The target is 7,8-dihydroneopterin aldolase.

Target sequence: MDAIIIEGLKVETVIGCFNWERQIIQPLMLDLTIHNDLSRAAESDKLEDTLNYAQICELSAQAIQQAKPELIEHAANLVLQCLFETFPSIEKITITIRKPAIIAEANAVGIRLERTRNNFCARPSE

Starting binder: QQNENEEEREQFLRYARRRYRLLAREREDDDDAREFVRRMFSDFMEIFGSDDIDEEEFLRILRRV

Computed backbone of the complex, before any changes:
Amino acid sequence: MDAIIIEGLKVETVIGCFNWERQIIQPLMLDLTIHNDLSRAAESDKLEDTLNYAQICELSAQAIQQAKPELIEHAANLVLQCLFETFPSIEKITITIRKPAIIAEANAVGIRLERTRNNFCARPSE
Amino acid sequence: QQNENEEEREQFLRYARRRYRLLAREREDDDDAREFVRRMFSDFMEIFGSDDIDEEEFLRILRRV
């Protein structure tokens, strides 16, 4: 399946549960794989036939920064919600969020969510 | 409340030390690390307040093994 790949998007935001965390800006590192049919743009060479990659990055960052979430799981869900709502053609998104400096001995501490539009929009309300 | 503030102060310092060491490892140029130290010291003073620590002592704390 065709995909737009964004790797290492740095999002500076308030994140975390501790009182000091609510008062500082921390970086998050985002990877996004956005499944979208790229056939039209690949054939036409026209900008209007693909998604605006800069806009995707900006909206993803703003979704987190405006909410100032406590959990990186919630930060990921906010990005998923924003992108699915803004870009109807997106079929599936895989998002990885890494928070630095959590554990000295670990290469990375983070989470990965993967959602199709159907699974994300049809989640049970109860 | 006094114990919660001391625990958060220690958590902040551990975070700042970890971030500092990561930045120093990733860069040949120290400019990002120096800016990080200035920013973290400003935040530290605003959040916790300390009359006995200046930026140089803060940096020594971040460099401590």

Every structure and outcome here is computed by a model rather than measured in an assay.

The first mutant is L22V+D43F. Binder L22, in helix 1, grazes target A101, and D43, in helix 2, packs against target I24. Predicted engagement of the target wanes. F43 covers target I24 and I25, V22 brushes N107, and binder Y15 trades target A101 for a hydrogen bond to Q26. Losing A101 may outweigh the gains.

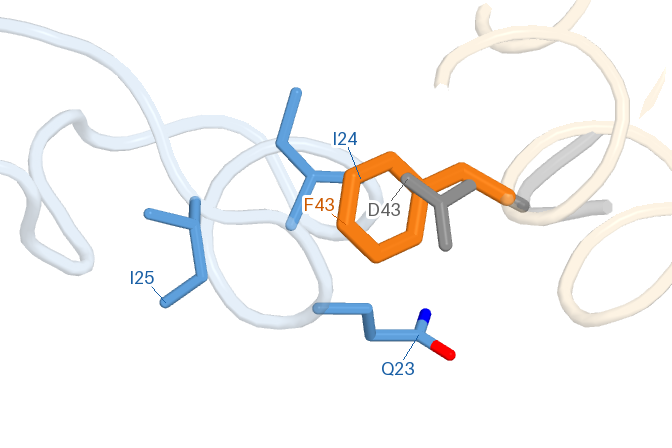
D43F near target I24 and I25, with the old side chain gray, the new one orange and target residues blue. These views use one predicted model apiece and draw its polar contacts as dashes; the text follows the consensus of the predictions, so the two can differ.

In E8L+R18K+F48V, the original E8 hydrogen-bonds to the backbone of target N19 and W20, R18 rests on target A101 and A104, and F48 skims W20. Introduced into the working design, these replacements produce a large predicted loss in binding. No reliable pose emerges. Leucine cannot make the glutamate's hydrogen bonds, which is one plausible cause.

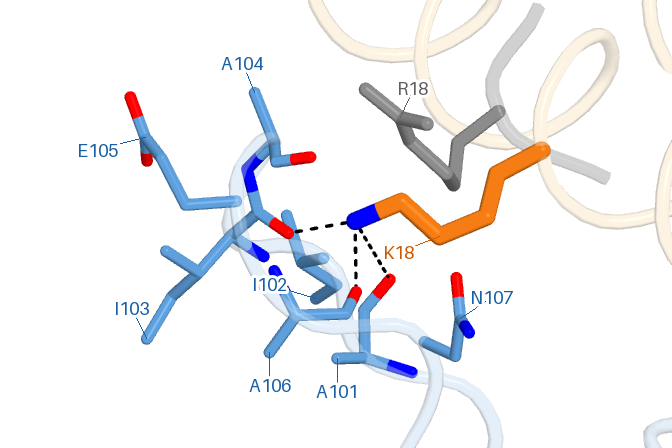
R18K beside target A101 to N107.

F12N+L22V+D43Y revisits positions 22 and 43 and replaces F12, which lies against target W20 and I24. The binder's modelled hold is far weaker. Its placement is uncertain, but small, polar asparagine probably serves those hydrophobic residues poorly.

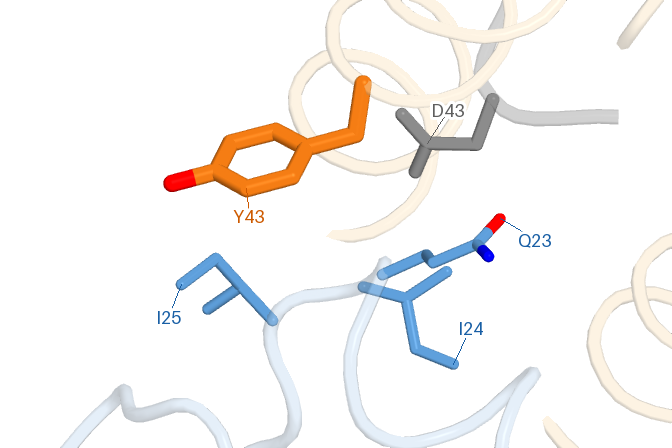
D43Y beside target Q23, I24 and I25.

E8D+R39F+D43N alters E8 at target N19 and W20, D43 at I24, and R39, which grazes target E12 and I25. In predicted binding, this mutant is inferior to the working design. N43 keeps I24 and F39 finds no lasting partner. D8 only packs on W20, and binder Q11 loses its hydrogen bond to that residue. Aspartate, one carbon shorter, may not reach the target backbone.

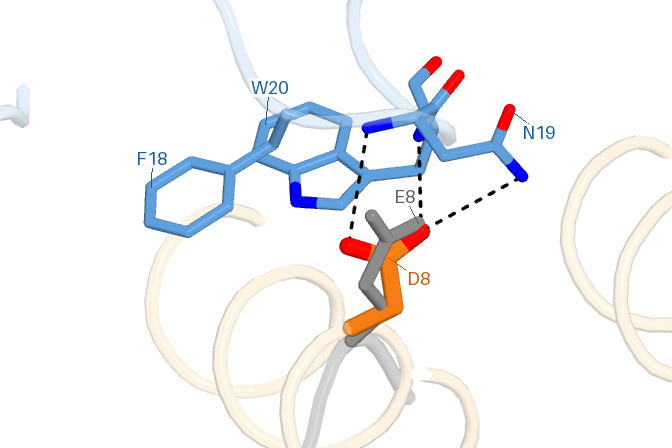
E8D beside target F18, N19 and W20.

F12N+Y15L+L22N replaces F12, L22 and Y15, whose ring spans target W20, I24, Q26 and A101. Computed engagement falls sharply. The model cannot place the binder with confidence, perhaps because two neighboring aromatic rings have left the hydrophobic patch together.

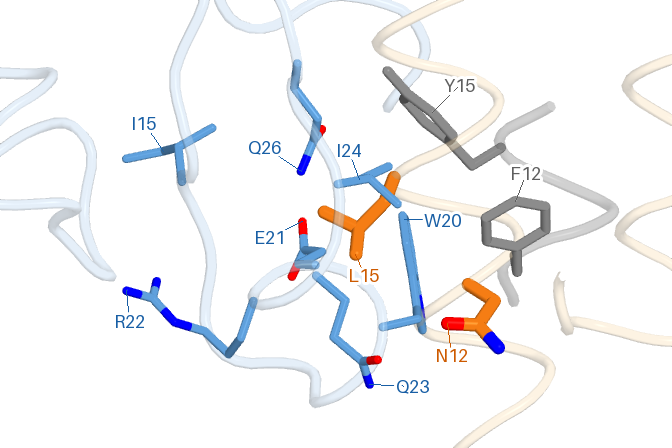
Y15L and F12N, laid onto the earlier design's pose, near target W20, I24 and Q26.

Y15W+R39K changes that broadly contacting tyrosine and the arginine at the fringe of target E12 and I25. The pair produces a predicted loss in binding. W15 retains all the tyrosine's partners and hydrogen-bonds to target Q26, while K39 has no stable contact. The contacts do not clearly explain the loss.

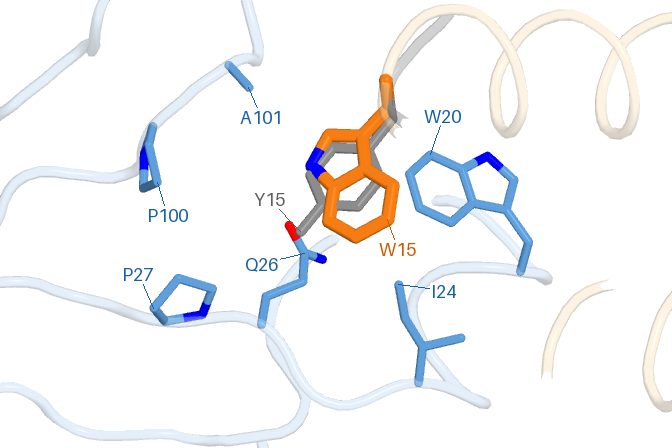
Y15W among target W20, I24, Q26 and A101.

R18N+D43Y+E46R replaces R18 on target A101 and A104, D43 on I24, and E46, which has no regular partner. The predicted hold is stronger, and this mutant becomes the working design. The old packing survives, and each new side chain hydrogen-bonds to target backbone: N18 to A101, Y43 to I25 and R46 to Q23. Exposed backbone offers polar partners even at hydrophobic residues, and these bonds probably help, though their shares are unknown. Y43 also appeared in F12N+L22V+D43Y, suggesting its companions caused that loss.

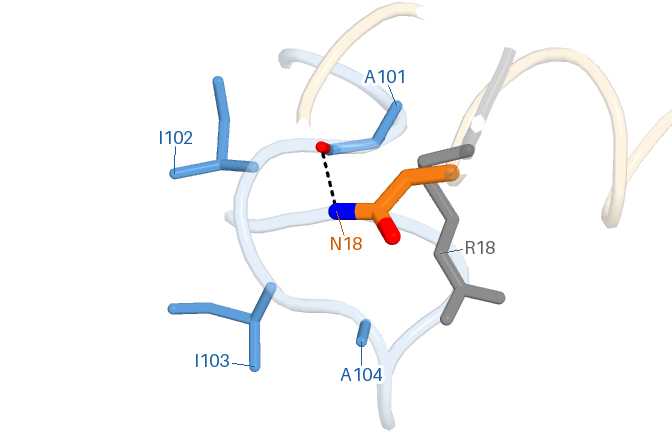
R18N beside target A101 to A104.

E8F+Q11V+N18Y replaces three hydrogen-bonding residues: E8 at target N19 and W20, Q11 at W20, and N18 at A101. The result is predicted to be far inferior to the working design. No dependable pose is found, possibly because both ends of the contact along helix 1 lose their anchors.

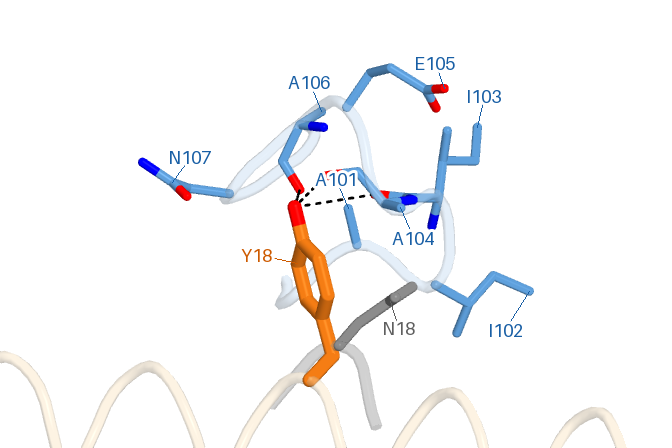
N18Y beside target A101 to N107.

Next is Q11L+L22F+R25Q. Besides its hydrogen bond, Q11 packs on target F18 and W20. L22 now lies on target A101 and N107, and R25 hydrogen-bonds to N107. Predicted engagement persists about unchanged, and the working design stays. L11 keeps both aromatic partners, F22 rests on target A106 and N107, and Q25 disengages. The two lost hydrogen bonds may be dispensable, or offset by hydrophobic packing.

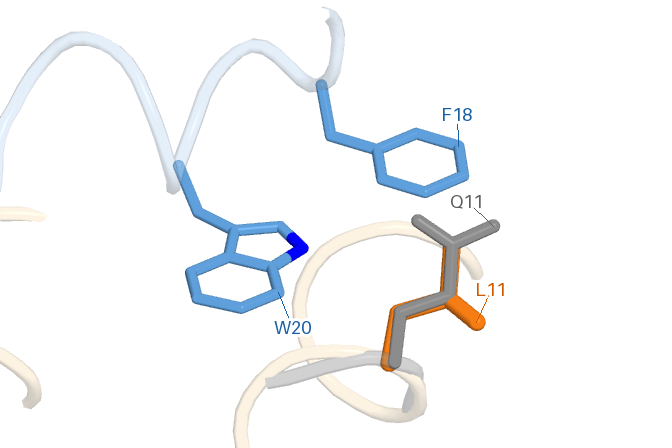
Q11L beside target F18 and W20.

E8F+R19Y replaces the backbone-bonding E8 and R19, which packs against target P27 and A101. Together they produce a loss in modelled binding. F8 touches target N19 and W20 without hydrogen bonds, and binder I47 loses W20. Y19 adds target P100 and binder Y15 reaches I102, but this extra packing apparently cannot compensate.

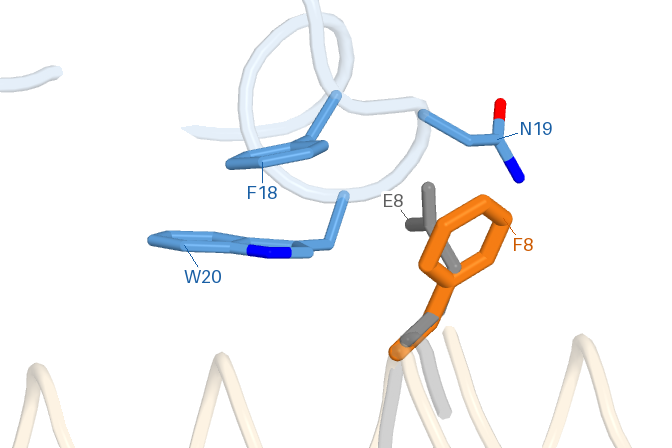
E8F beside target F18, N19 and W20.

E8Q+F12H+Y43R changes E8 at target N19 and W20, F12 on W20 and I24, and Y43 at I24 and I25. The computed hold is much weaker. Without a trustworthy pose, the suspects are glutamine's missing charge and the more polar side chains offered to target I24.

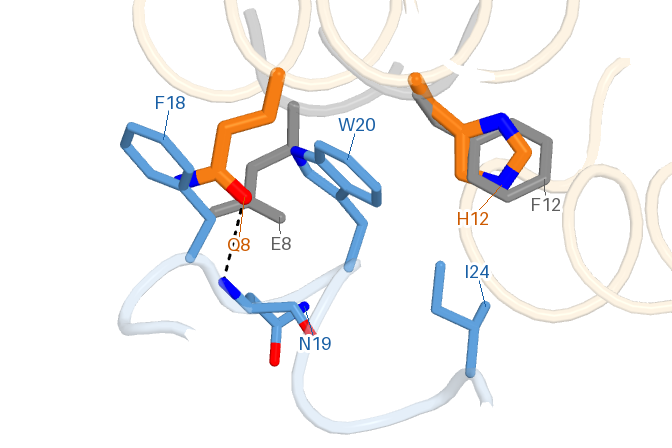
E8Q and F12H near target F18, N19, W20 and I24.

E26Q+F36L replaces binder residues in helices 1 and 2 that have no consistent target contact. The mutant is predicted to bind better than the working design and takes its place. Neither new residue engages the target, though binder Y15 picks up target I24 again. A shift in how the helices sit is possible, but the contacts explain little.

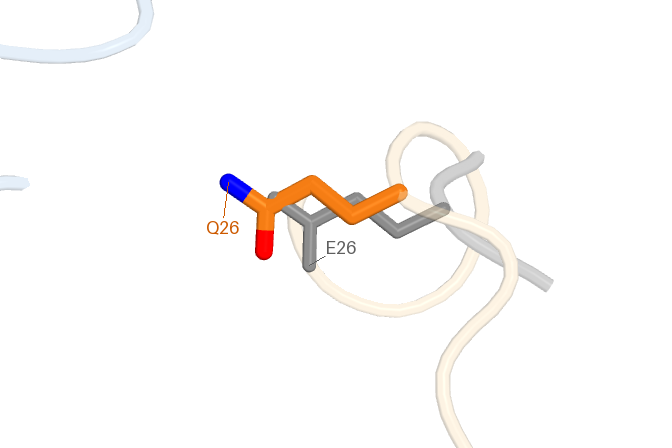
E26Q, with no target residue close enough to draw.

In Y15A+N18T, the outgoing Y15 bridges target W20, I24, Q26 and A101, while N18 bonds to the A101 backbone. Predicted engagement drops steeply. A15 reaches only W20, and T18 packs on target A101, I103 and A104 without the bond. Binder F12 loses target I24, and binder R19 shifts to hydrogen-bond with Q26 and A101. Removing the central ring probably leaves a gap this rearrangement cannot fill.

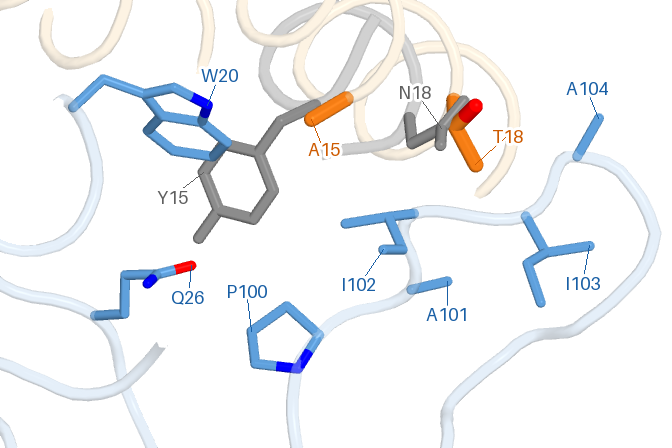
Y15A and N18T near target W20, Q26 and P100 to A104.

Q11M+A24K+R27G replaces Q11, at target F18 and W20, along with A24 in helix 1 and R27 in the following loop, neither in sustained contact. It produces a predicted gain in binding and is carried forward. M11 packs on both rings without glutamine's hydrogen bond. Flexible, nonpolar methionine plausibly suits them, although K24 and G27, still out of contact, could contribute indirectly.

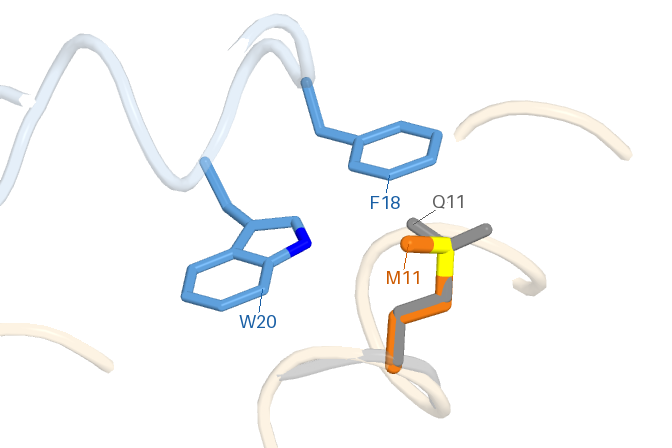
Q11M beside target F18 and W20.

E8Y+R39E changes E8, still bonded to target N19 and W20, and R39, which brushes target E12. The modelled hold is far weaker. No credible pose results. Tyrosine probably cannot mimic the carboxylate, and E39 might repel target E12.

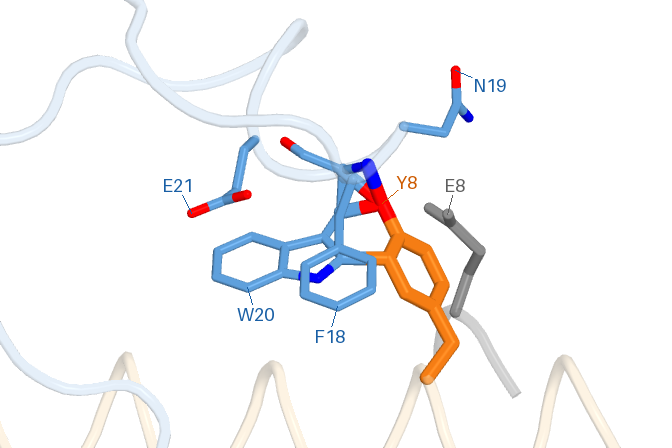
E8Y beside target F18 to E21.

L22M+Y43H+I47L replaces L22 on target N107, Y43 at I24 and I25, and I47 on W20 and Q23. Its predicted binding is far inferior to that of the working design. M22 adds target P100 and A101, and L47 keeps the same partners. H43 retains I24 but loses the bond to I25, perhaps for lack of reach, though altered shape at the other positions may also matter.

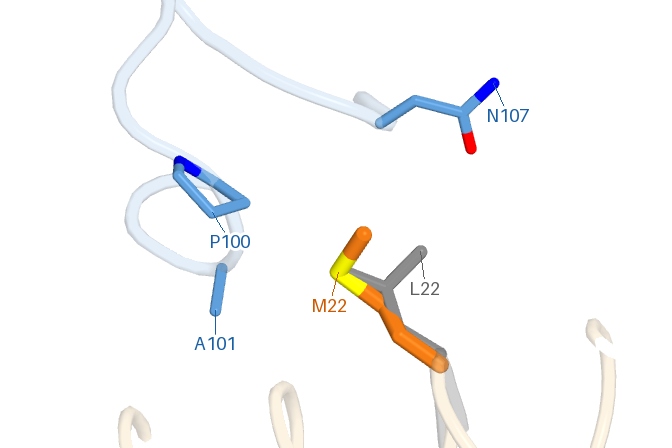
L22M beside target P100, A101 and N107.

The best design overall combines R18N+D43Y+E46R, E26Q+F36L and Q11M+A24K+R27G. It is predicted to bind far better than the start, with a confidently modelled interface.

Final binder: QQNENEEEREMFLRYARNRYRLLKRQGEDDDDARELVRRMFSYFMRIFGSDDIDEEEFLRILRRV

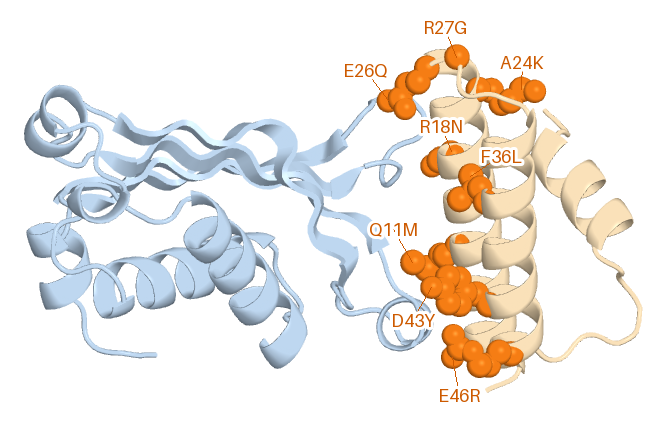
The final complex, with the target pale blue, the binder pale orange and side chains that differ from the start as orange spheres.

The predictions favor hydrophobic cover for target F18, W20 and I24, surrounded by hydrogen bonds to target backbone. In helix 1, that means glutamate at binder position 8, probably for its length and charge, methionine at 11, phenylalanine at 12, and tyrosine at 15 bridging W20 and the A101 loop. Asparagine at 18 bonds to that loop, with binder R19 and L22 packing nearby. Helix 2 contributes tyrosine at 43 and arginine at 46, which reach the backbone of target I25 and Q23, and isoleucine at 47 against W20.

The predictions disfavor replacing binder E8, putting polar residues at 12, changing the ring at 15, or giving up the backbone bonds at 18 and 43. Extra packing does not rescue the mutants that lose those bonds, whereas the hydrogen bond at 11 appears expendable. Every mutant combines replacements, so these preferences are inferred from patterns and none is established for a single position.